# Editing a nanobody against the mycothiol system anti-sigma-R factor

The target was the mycothiol system anti-sigma-R factor from Actinomycetota.

Target sequence: MKQLCQETLERAYLLLDGEGSPAERAEIQQHLEACSPCYERYGLNAEVKSLIARLQGATPCPDGLRLKISEMLQLR

Starting nanobody, numbered sequentially like the target rather than by an antibody scheme: QLQLVESGGGLVQAGGSLRLSCTASGSTGSAGWFRQGPGKEREFVAYISRSGGRTYYADSVKGRFTISRDNAKNTLYLQMNSLKSEDTAVYYCAARRSPDSVLAVWGKGTRVTVSS

In silico complex, binder last:
């Protein structure tokens, strides 16, 4: 696997669930997408899709829903 | 400067268990375990959030390995059960610095050898 794609993947695993800055998460997502041909060769496409979803702060339904509800109520 | 030191590696028979520890010199954010087997690229093993409330595992270790943390001791753990020869690797812990989320820091690794 290309070194850049390997490093990007390793960094992504530590940015799950809203960790890091929004700019850092966006950068990592772009690199993950650019590395898609490499990840496909290693059978990692499904795993990378799961990582991208979690990079954006997406969480299992109960916790993510509570966060969105709290934000909506505060905006009121 | 944040430093990570792994311990607990060794030789174990297939089907056995081993617990790895990773002690940080200070607070950390999210953290994880990675491993590199002979002639292989380093691969993801497990992730844990800063609070310890969220985890994520590679498919190859689900149900057998459990990541945990004790933030009062700045320590991460990897409980490895039902070990297989395929689990033979150098295991590395990695963690982000606490809340500033700068670069991840890596330990030097601890070697695990699973014999049949």
């Amino acid at each position: 696997m290309k070194q850049l794609c390997q490093e990007t993947l390793e960094r992504a695993y530590l940015l799950l669930d809203g960790e890091g800055s929004p700019a850092e998460r966006a950068e990592i997502q772009q690199h993950l997408e650019a590395c898609s041909p490499c990840y496909e060769r290693y059978g990692l496409n499904a795993e990378v899709k799961s990582l991208i979803a979690r990079l954006q702060g997406a969480t299992p339904c109960p916790d993510g829903l509570r966060l969105k509800i709290s934000e909506m109520l505060q905006l009121r | 400067q944040l430093q990570l030191v792994e311990s607990g590696g060794g030789l174990v028979q297939a089907g056995g268990s081993l617990r790895l520890s990773c002690t940080a010199s200070g607070s950390t954010g999210s953290a994880g375990w990675f491993r590199q087997g002979p002639g292989k690229e380093r691969e993801f093993v497990a992730y844990i959030s800063r609070s310890g409330g969220r985890t994520y595992y590679a498919d190859s270790v689900k149900g057998r390995f459990t990541i945990s943390r004790d933030n009062a001791k700045n320590t991460l753990y990897l409980q490895m059960n039902s070990l297989k020869s395929e689990d033979t690797a150098v295991y590395y812990c990695a963690a982000r610095r606490s809340p500033d989320s700068v670069l991840a820091v890596w330990g030097k690794g601890t070697r695990v050898t699973v014999s049949s």

All structures and binding outcomes described here were computed by a prediction model, not measured.

1. Y47A, at the base of the binder's CDR2, improved predicted binding and became the baseline. Y47 had packed against target L16 and hydrogen-bonded to its backbone, whereas alanine only grazed target Y13 and L16. Binder S30 traded a hydrogen bond to target L14 for hydrogen bonds to E19, suggesting that removing the ring let the binder settle differently.

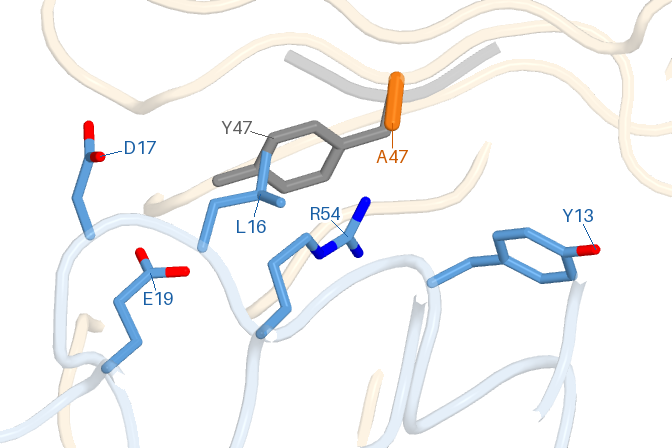
Y47A is shown near target Y13, L16 and D17, with the old side chain gray, the new one orange and target residues blue. The close-ups each come from a single predicted structure, whose polar contacts are dashed; a bond that most other predictions lack is treated as absent in the text.

2. A47Y with A104D scored far below the baseline, and the model found no reliable pose. The starting design had docked with Y47, so suspicion fell on the CDR3 aspartate, which put a charge beside the target's hydrophobic L14.

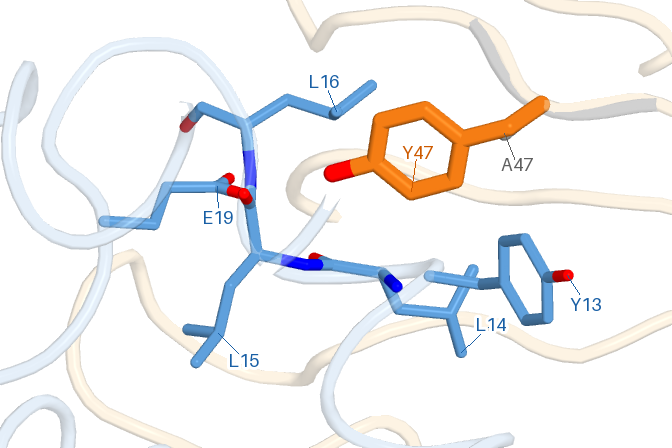
A47Y is overlaid on the earlier pose near target Y13, L14 and L16.

3. G29D in CDR1 with I48P in CDR2 made binding much less likely, by the model. No convincing complex emerged. Aspartate may have repelled nearby target E19, or proline may have distorted the strand near target L16.

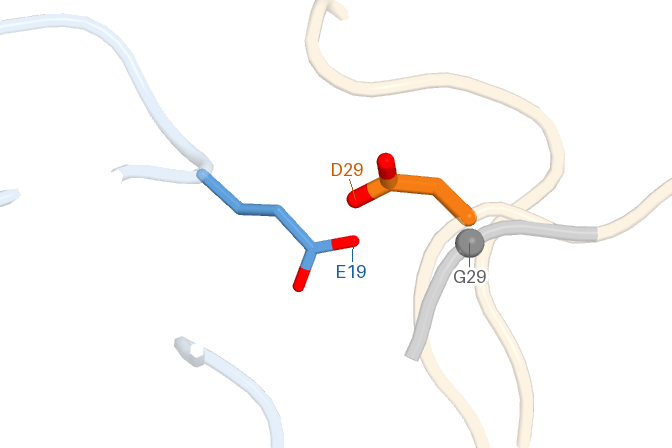
G29D is overlaid on the earlier pose beside target E19.

4. P99H with A104V, both in CDR3, was expected to enhance affinity, and both edits were kept. H99 retained the backbone hydrogen bond with target G20 and added packing against E19. Where A104 had only brushed target L14, valine packed against both R11 and L14. Either gain could have been responsible.

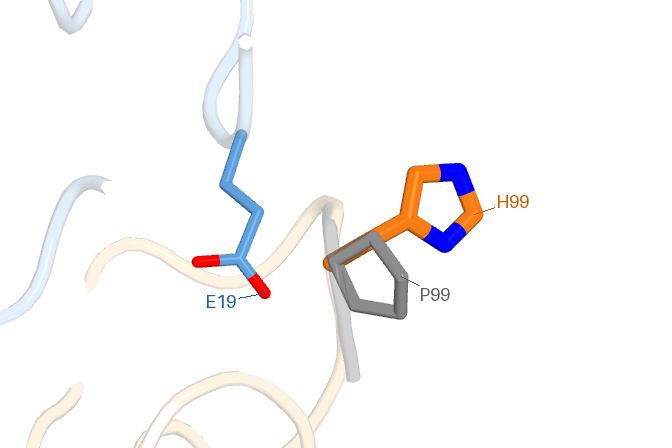
P99H is shown beside target E19.

5. A31G with A47Y reduced predicted binding. Binder position 31 stayed in marginal contact with target L14. The tyrosine packed against target L14 and L16 and bonded to the D17 backbone, but binder S30 lost its hydrogen bonds to target E19, reversing the shift of round 1.

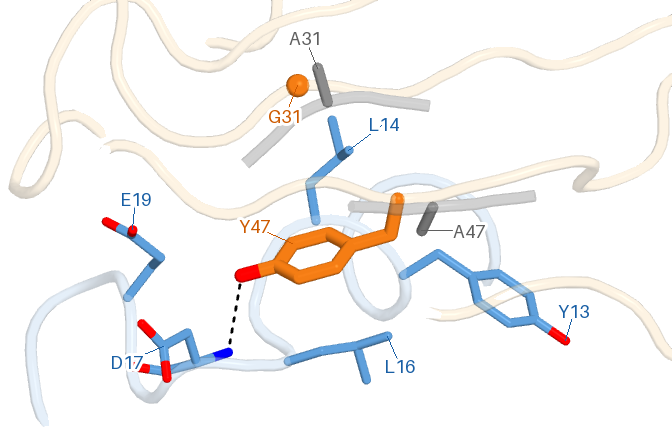
A47Y and A31G are shown with target L14, L16, D17 and E19.

6. G32Y, at the end of CDR1, was predicted to destabilize the complex greatly. Glycine had lain just within reach of target L14, and the variant could not be placed reliably. There was probably no room for a ring.

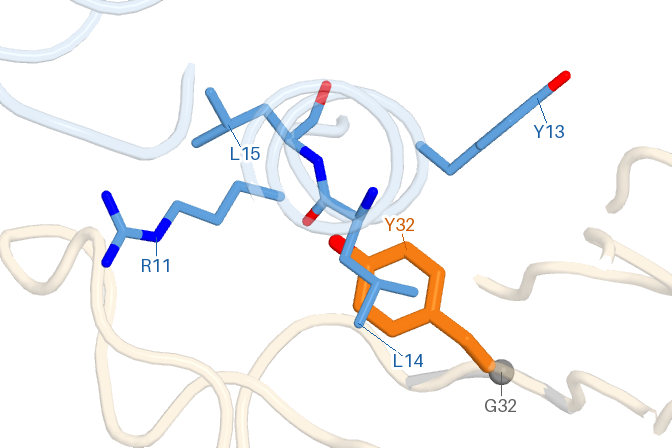
G32Y is overlaid on the earlier pose among target R11, Y13, L14 and L15.

7. A95L, early in CDR3, scored below the baseline. Like alanine, leucine only skimmed target L14, so the added bulk bought no packing. The contacts did not explain the decline.

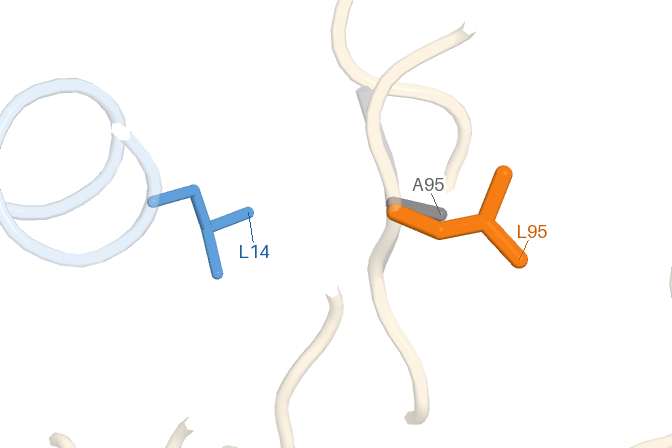
A95L is shown beside target L14.

8. A47W sharply reduced predicted binding and left no trustworthy pose. Alanine had sat close to target Y13, L14 and L16, in a space that was probably too tight for tryptophan.

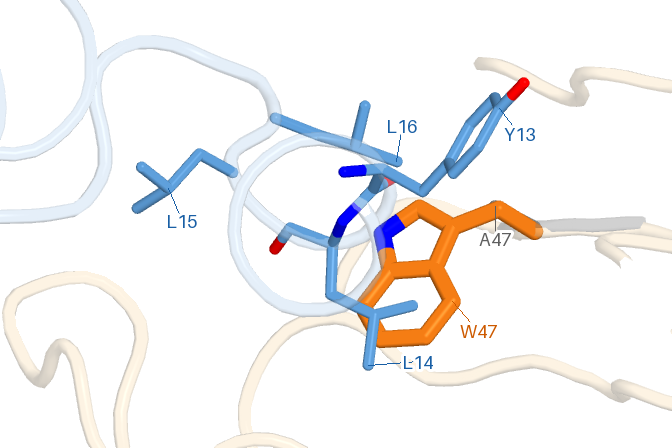
A47W is overlaid on the earlier pose near target Y13 to L16.

9. A47Y, this time alone, was expected to reduce affinity. Tyrosine packed against target L14 and L16 and bonded to the L16 backbone, while binder S30 again lost its hydrogen bonds to target E19. A residue can evidently gain contacts of its own yet worsen the modelled fit overall.

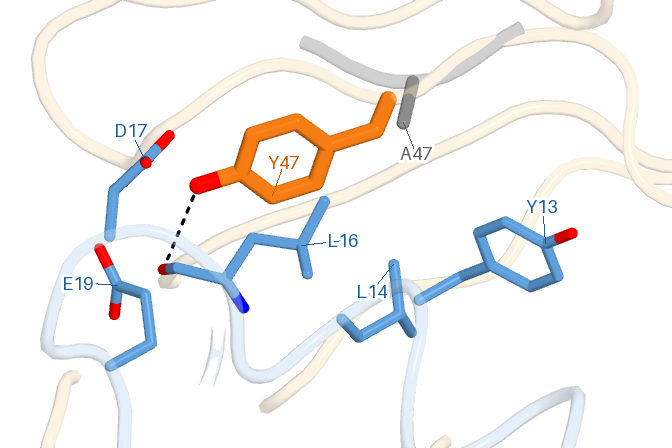
A47Y is shown with target Y13, L14, L16 and E19.

10. S30R with A31R scored far below the baseline, with no dependable pose. S30 had packed against target L16 and bonded to E19, while A31 had lain near target L14. Two long, charged side chains probably crowded this part of CDR1, despite the acidic partner nearby.

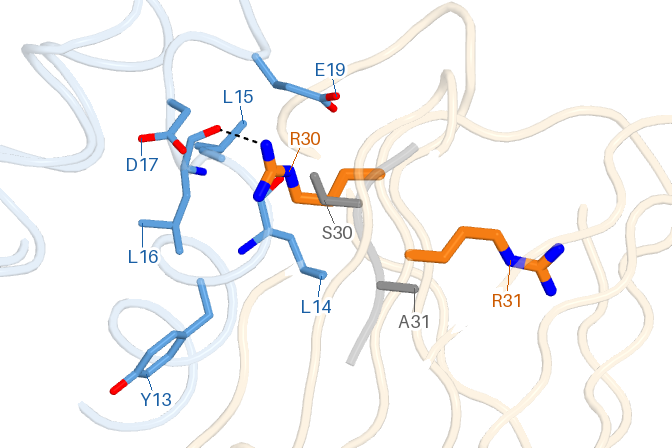
S30R and A31R are shown with target L14, L16 and E19.

11. R96L, in CDR3, greatly improved predicted binding and was carried forward. Leucine gave up arginine's salt bridges to target E19 and E24 but kept the packing against L14, L15 and E19. Elsewhere, binder A47 and R54 engaged target L16 and binder Y56 met target Y13, although binder S30 and S49 lost contacts. A nonpolar side chain apparently suited the target's adjacent leucines better than a charge did, since salt bridges do not always repay the cost of shedding water.

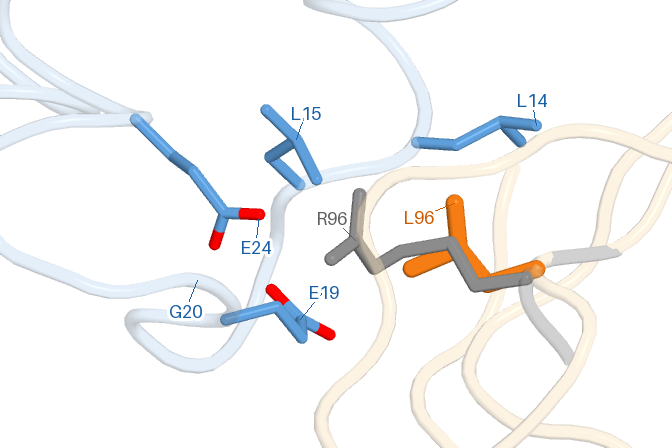
R96L is shown with target L14, L15, E19 and E24.

12. V102Y, further along CDR3, was less likely to bind, by the model. The backbone hydrogen bond to target R11 survived, but packing moved from target L15 and I28 to E24. The ring seemed too large for the hydrophobic niche that valine had filled.

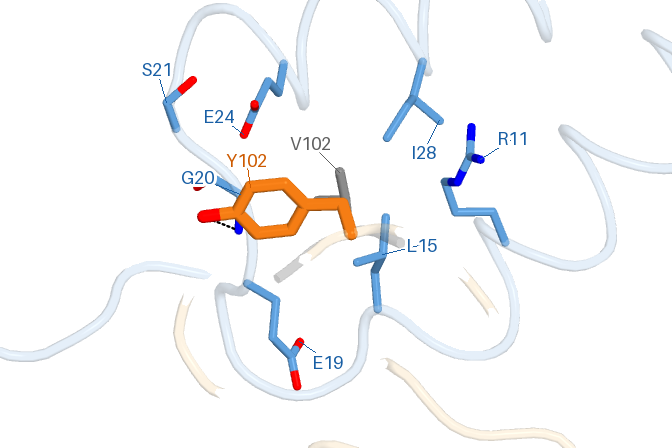
V102Y is shown with target R11, L15, E24 and I28.

13. L96R with V102T was predicted to destabilize the complex substantially. Arginine regained its salt bridges but lost packing against target L15. Threonine lost valine's hold on target R11, L15 and I28 and rested against E24. Undoing round 11 could alone explain a large drop, so threonine's share was unclear.

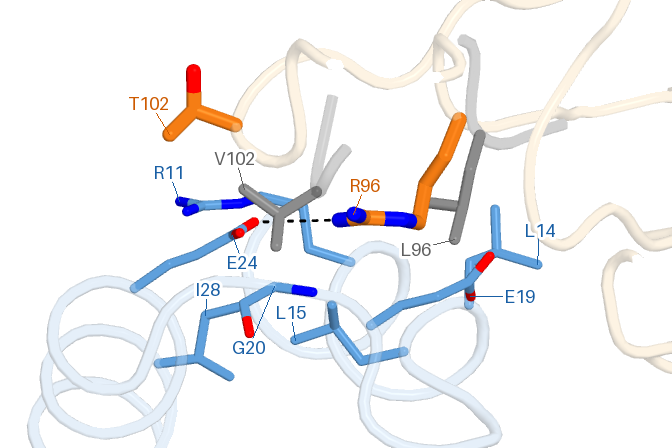
L96R and V102T are shown with target L15, E19, E24 and I28.

14. D100S left predicted binding essentially unchanged and was not adopted. Aspartate had hardly reached target G20, whereas serine formed a backbone-to-backbone hydrogen bond with it. Binder Y56 also shifted from target Y13 to L16. This CDR3 side chain seemed to matter little.

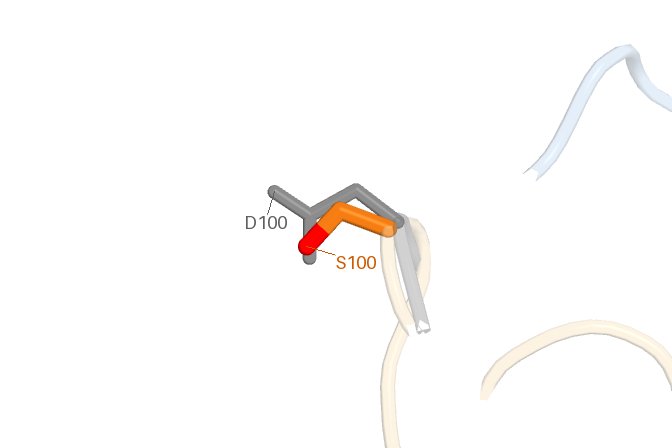
D100S is shown with no target residue close enough to draw.

15. S30D with Y56L was expected to reduce affinity severely, and the pose became uncertain. Aspartate put a negative charge where serine had bonded to target E19. Leucine removed a ring that had packed against target Y13 and R54, along with a hydrogen bond to target E47. Either edit could have done the damage.

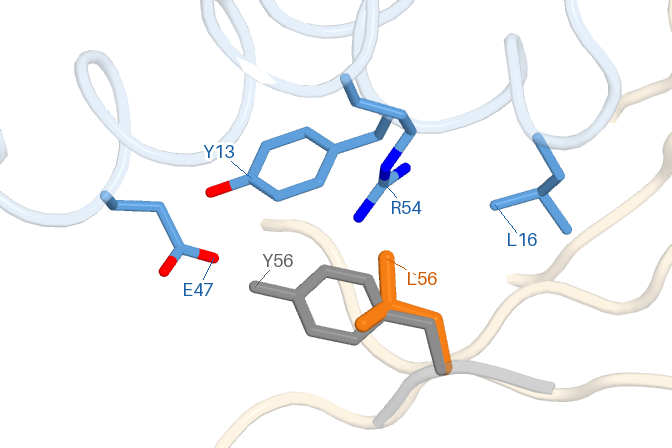
Y56L is overlaid on the earlier pose near target Y13, E47 and R54.

16. G32P scored far below the baseline and yielded no credible complex. Together with round 6, this suggested that the spot beside target L14 needed glycine's small size or its backbone freedom.

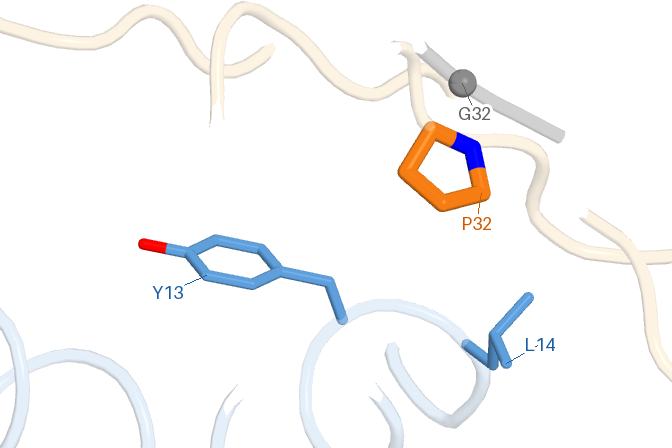
G32P is shown with target Y13 and L14.

17. A47L with D100N lowered predicted binding. Leucine kept the packing against target L16 and reached Y13, which binder Y56 lost, while asparagine bonded to the backbone of target G20. Earlier rounds made bulk at position 47 the likelier cause, though the edits were not separated.

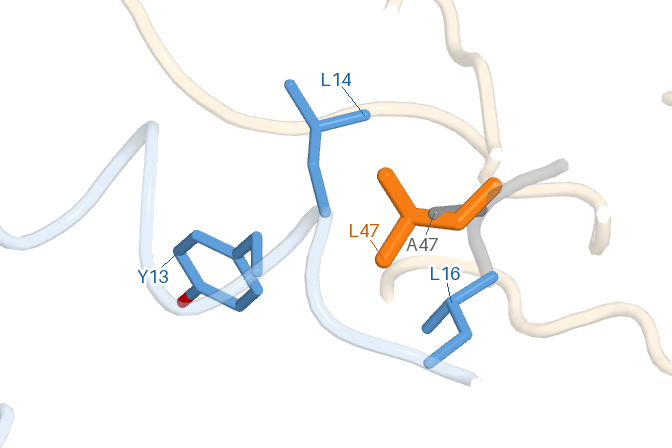
A47L is shown with target Y13, L14 and L16.

18. L96A with H99Q was much less likely to bind, by the model. Alanine still met target E19 but no longer packed against L14 or L15, and binder R54 lost its salt bridge to target D17. Binder position 99 made only glancing contact before and after, which pointed to the missing leucine without proving it responsible.

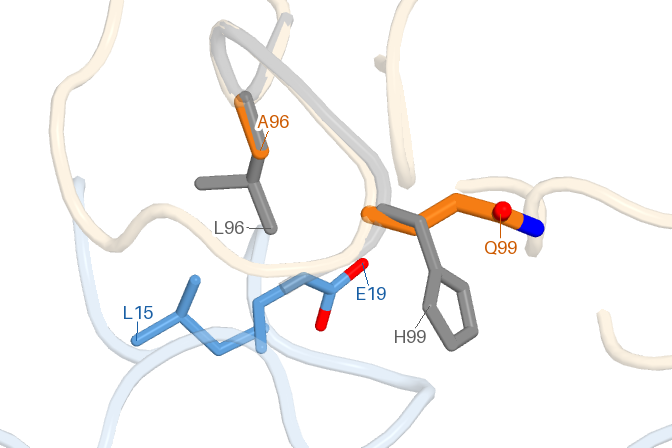
L96A and H99Q are shown near target L15 and E19, with the old binder overlaid on the new pose.

19. V102R greatly reduced predicted binding. Arginine lay against target E24 without forming a salt bridge, giving up the backbone bond to R11 and the packing against L15 and I28. Binder L96 also lost target L15. Every replacement tried for V102 had left this hydrophobic niche, suggesting that it needed a compact, nonpolar occupant.

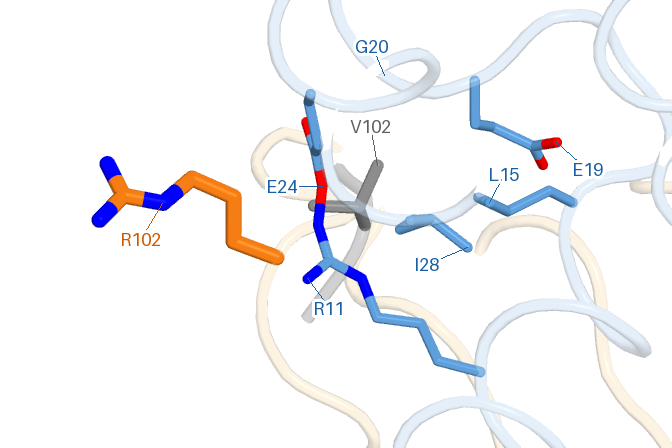
V102R is shown with target R11, L15, E24 and I28.

The best design came from round 11 and carried Y47A, R96L, P99H and A104V. It scored far above the start, with a confidently predicted interface.

Final sequence: QLQLVESGGGLVQAGGSLRLSCTASGSTGSAGWFRQGPGKEREFVAAISRSGGRTYYADSVKGRFTISRDNAKNTLYLQMNSLKSEDTAVYYCAALRSHDSVLVVWGKGTRVTVSS

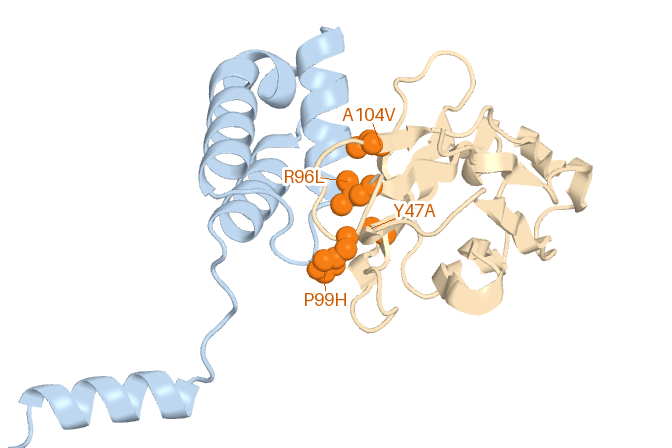
The final complex is shown with the target pale blue, the binder pale orange and the Y47A, R96L, P99H and A104V side chains as orange spheres.

The predictions favored a binder that covered the target's hydrophobic Y13 to L16 stretch with closely fitting nonpolar side chains. In CDR3, that meant leucine at 96 against target L14 and L15, and valine at 102 against target L15 and I28. Valine at 104 covered target R11 and L14, though its benefit was never separated from that of H99. Alanine was preferred at binder position 47, and glycine at 32.

Around this core, binder S30, R54 and Y56 made polar contacts with target E19, D17 and E47, respectively. Binder framework residues F34, F44 and W106 covered target E10 and Y13, and binder R42 formed a salt bridge with E10, but none of these four was varied.

The predictions disfavored bulk at binder positions 32, 47 and 95, proline at 32, arginine at 96, and tyrosine or arginine at 102. Paired edits gave less direct warnings against shrinking L96 and against adding charge at 29 to 31 or at 104.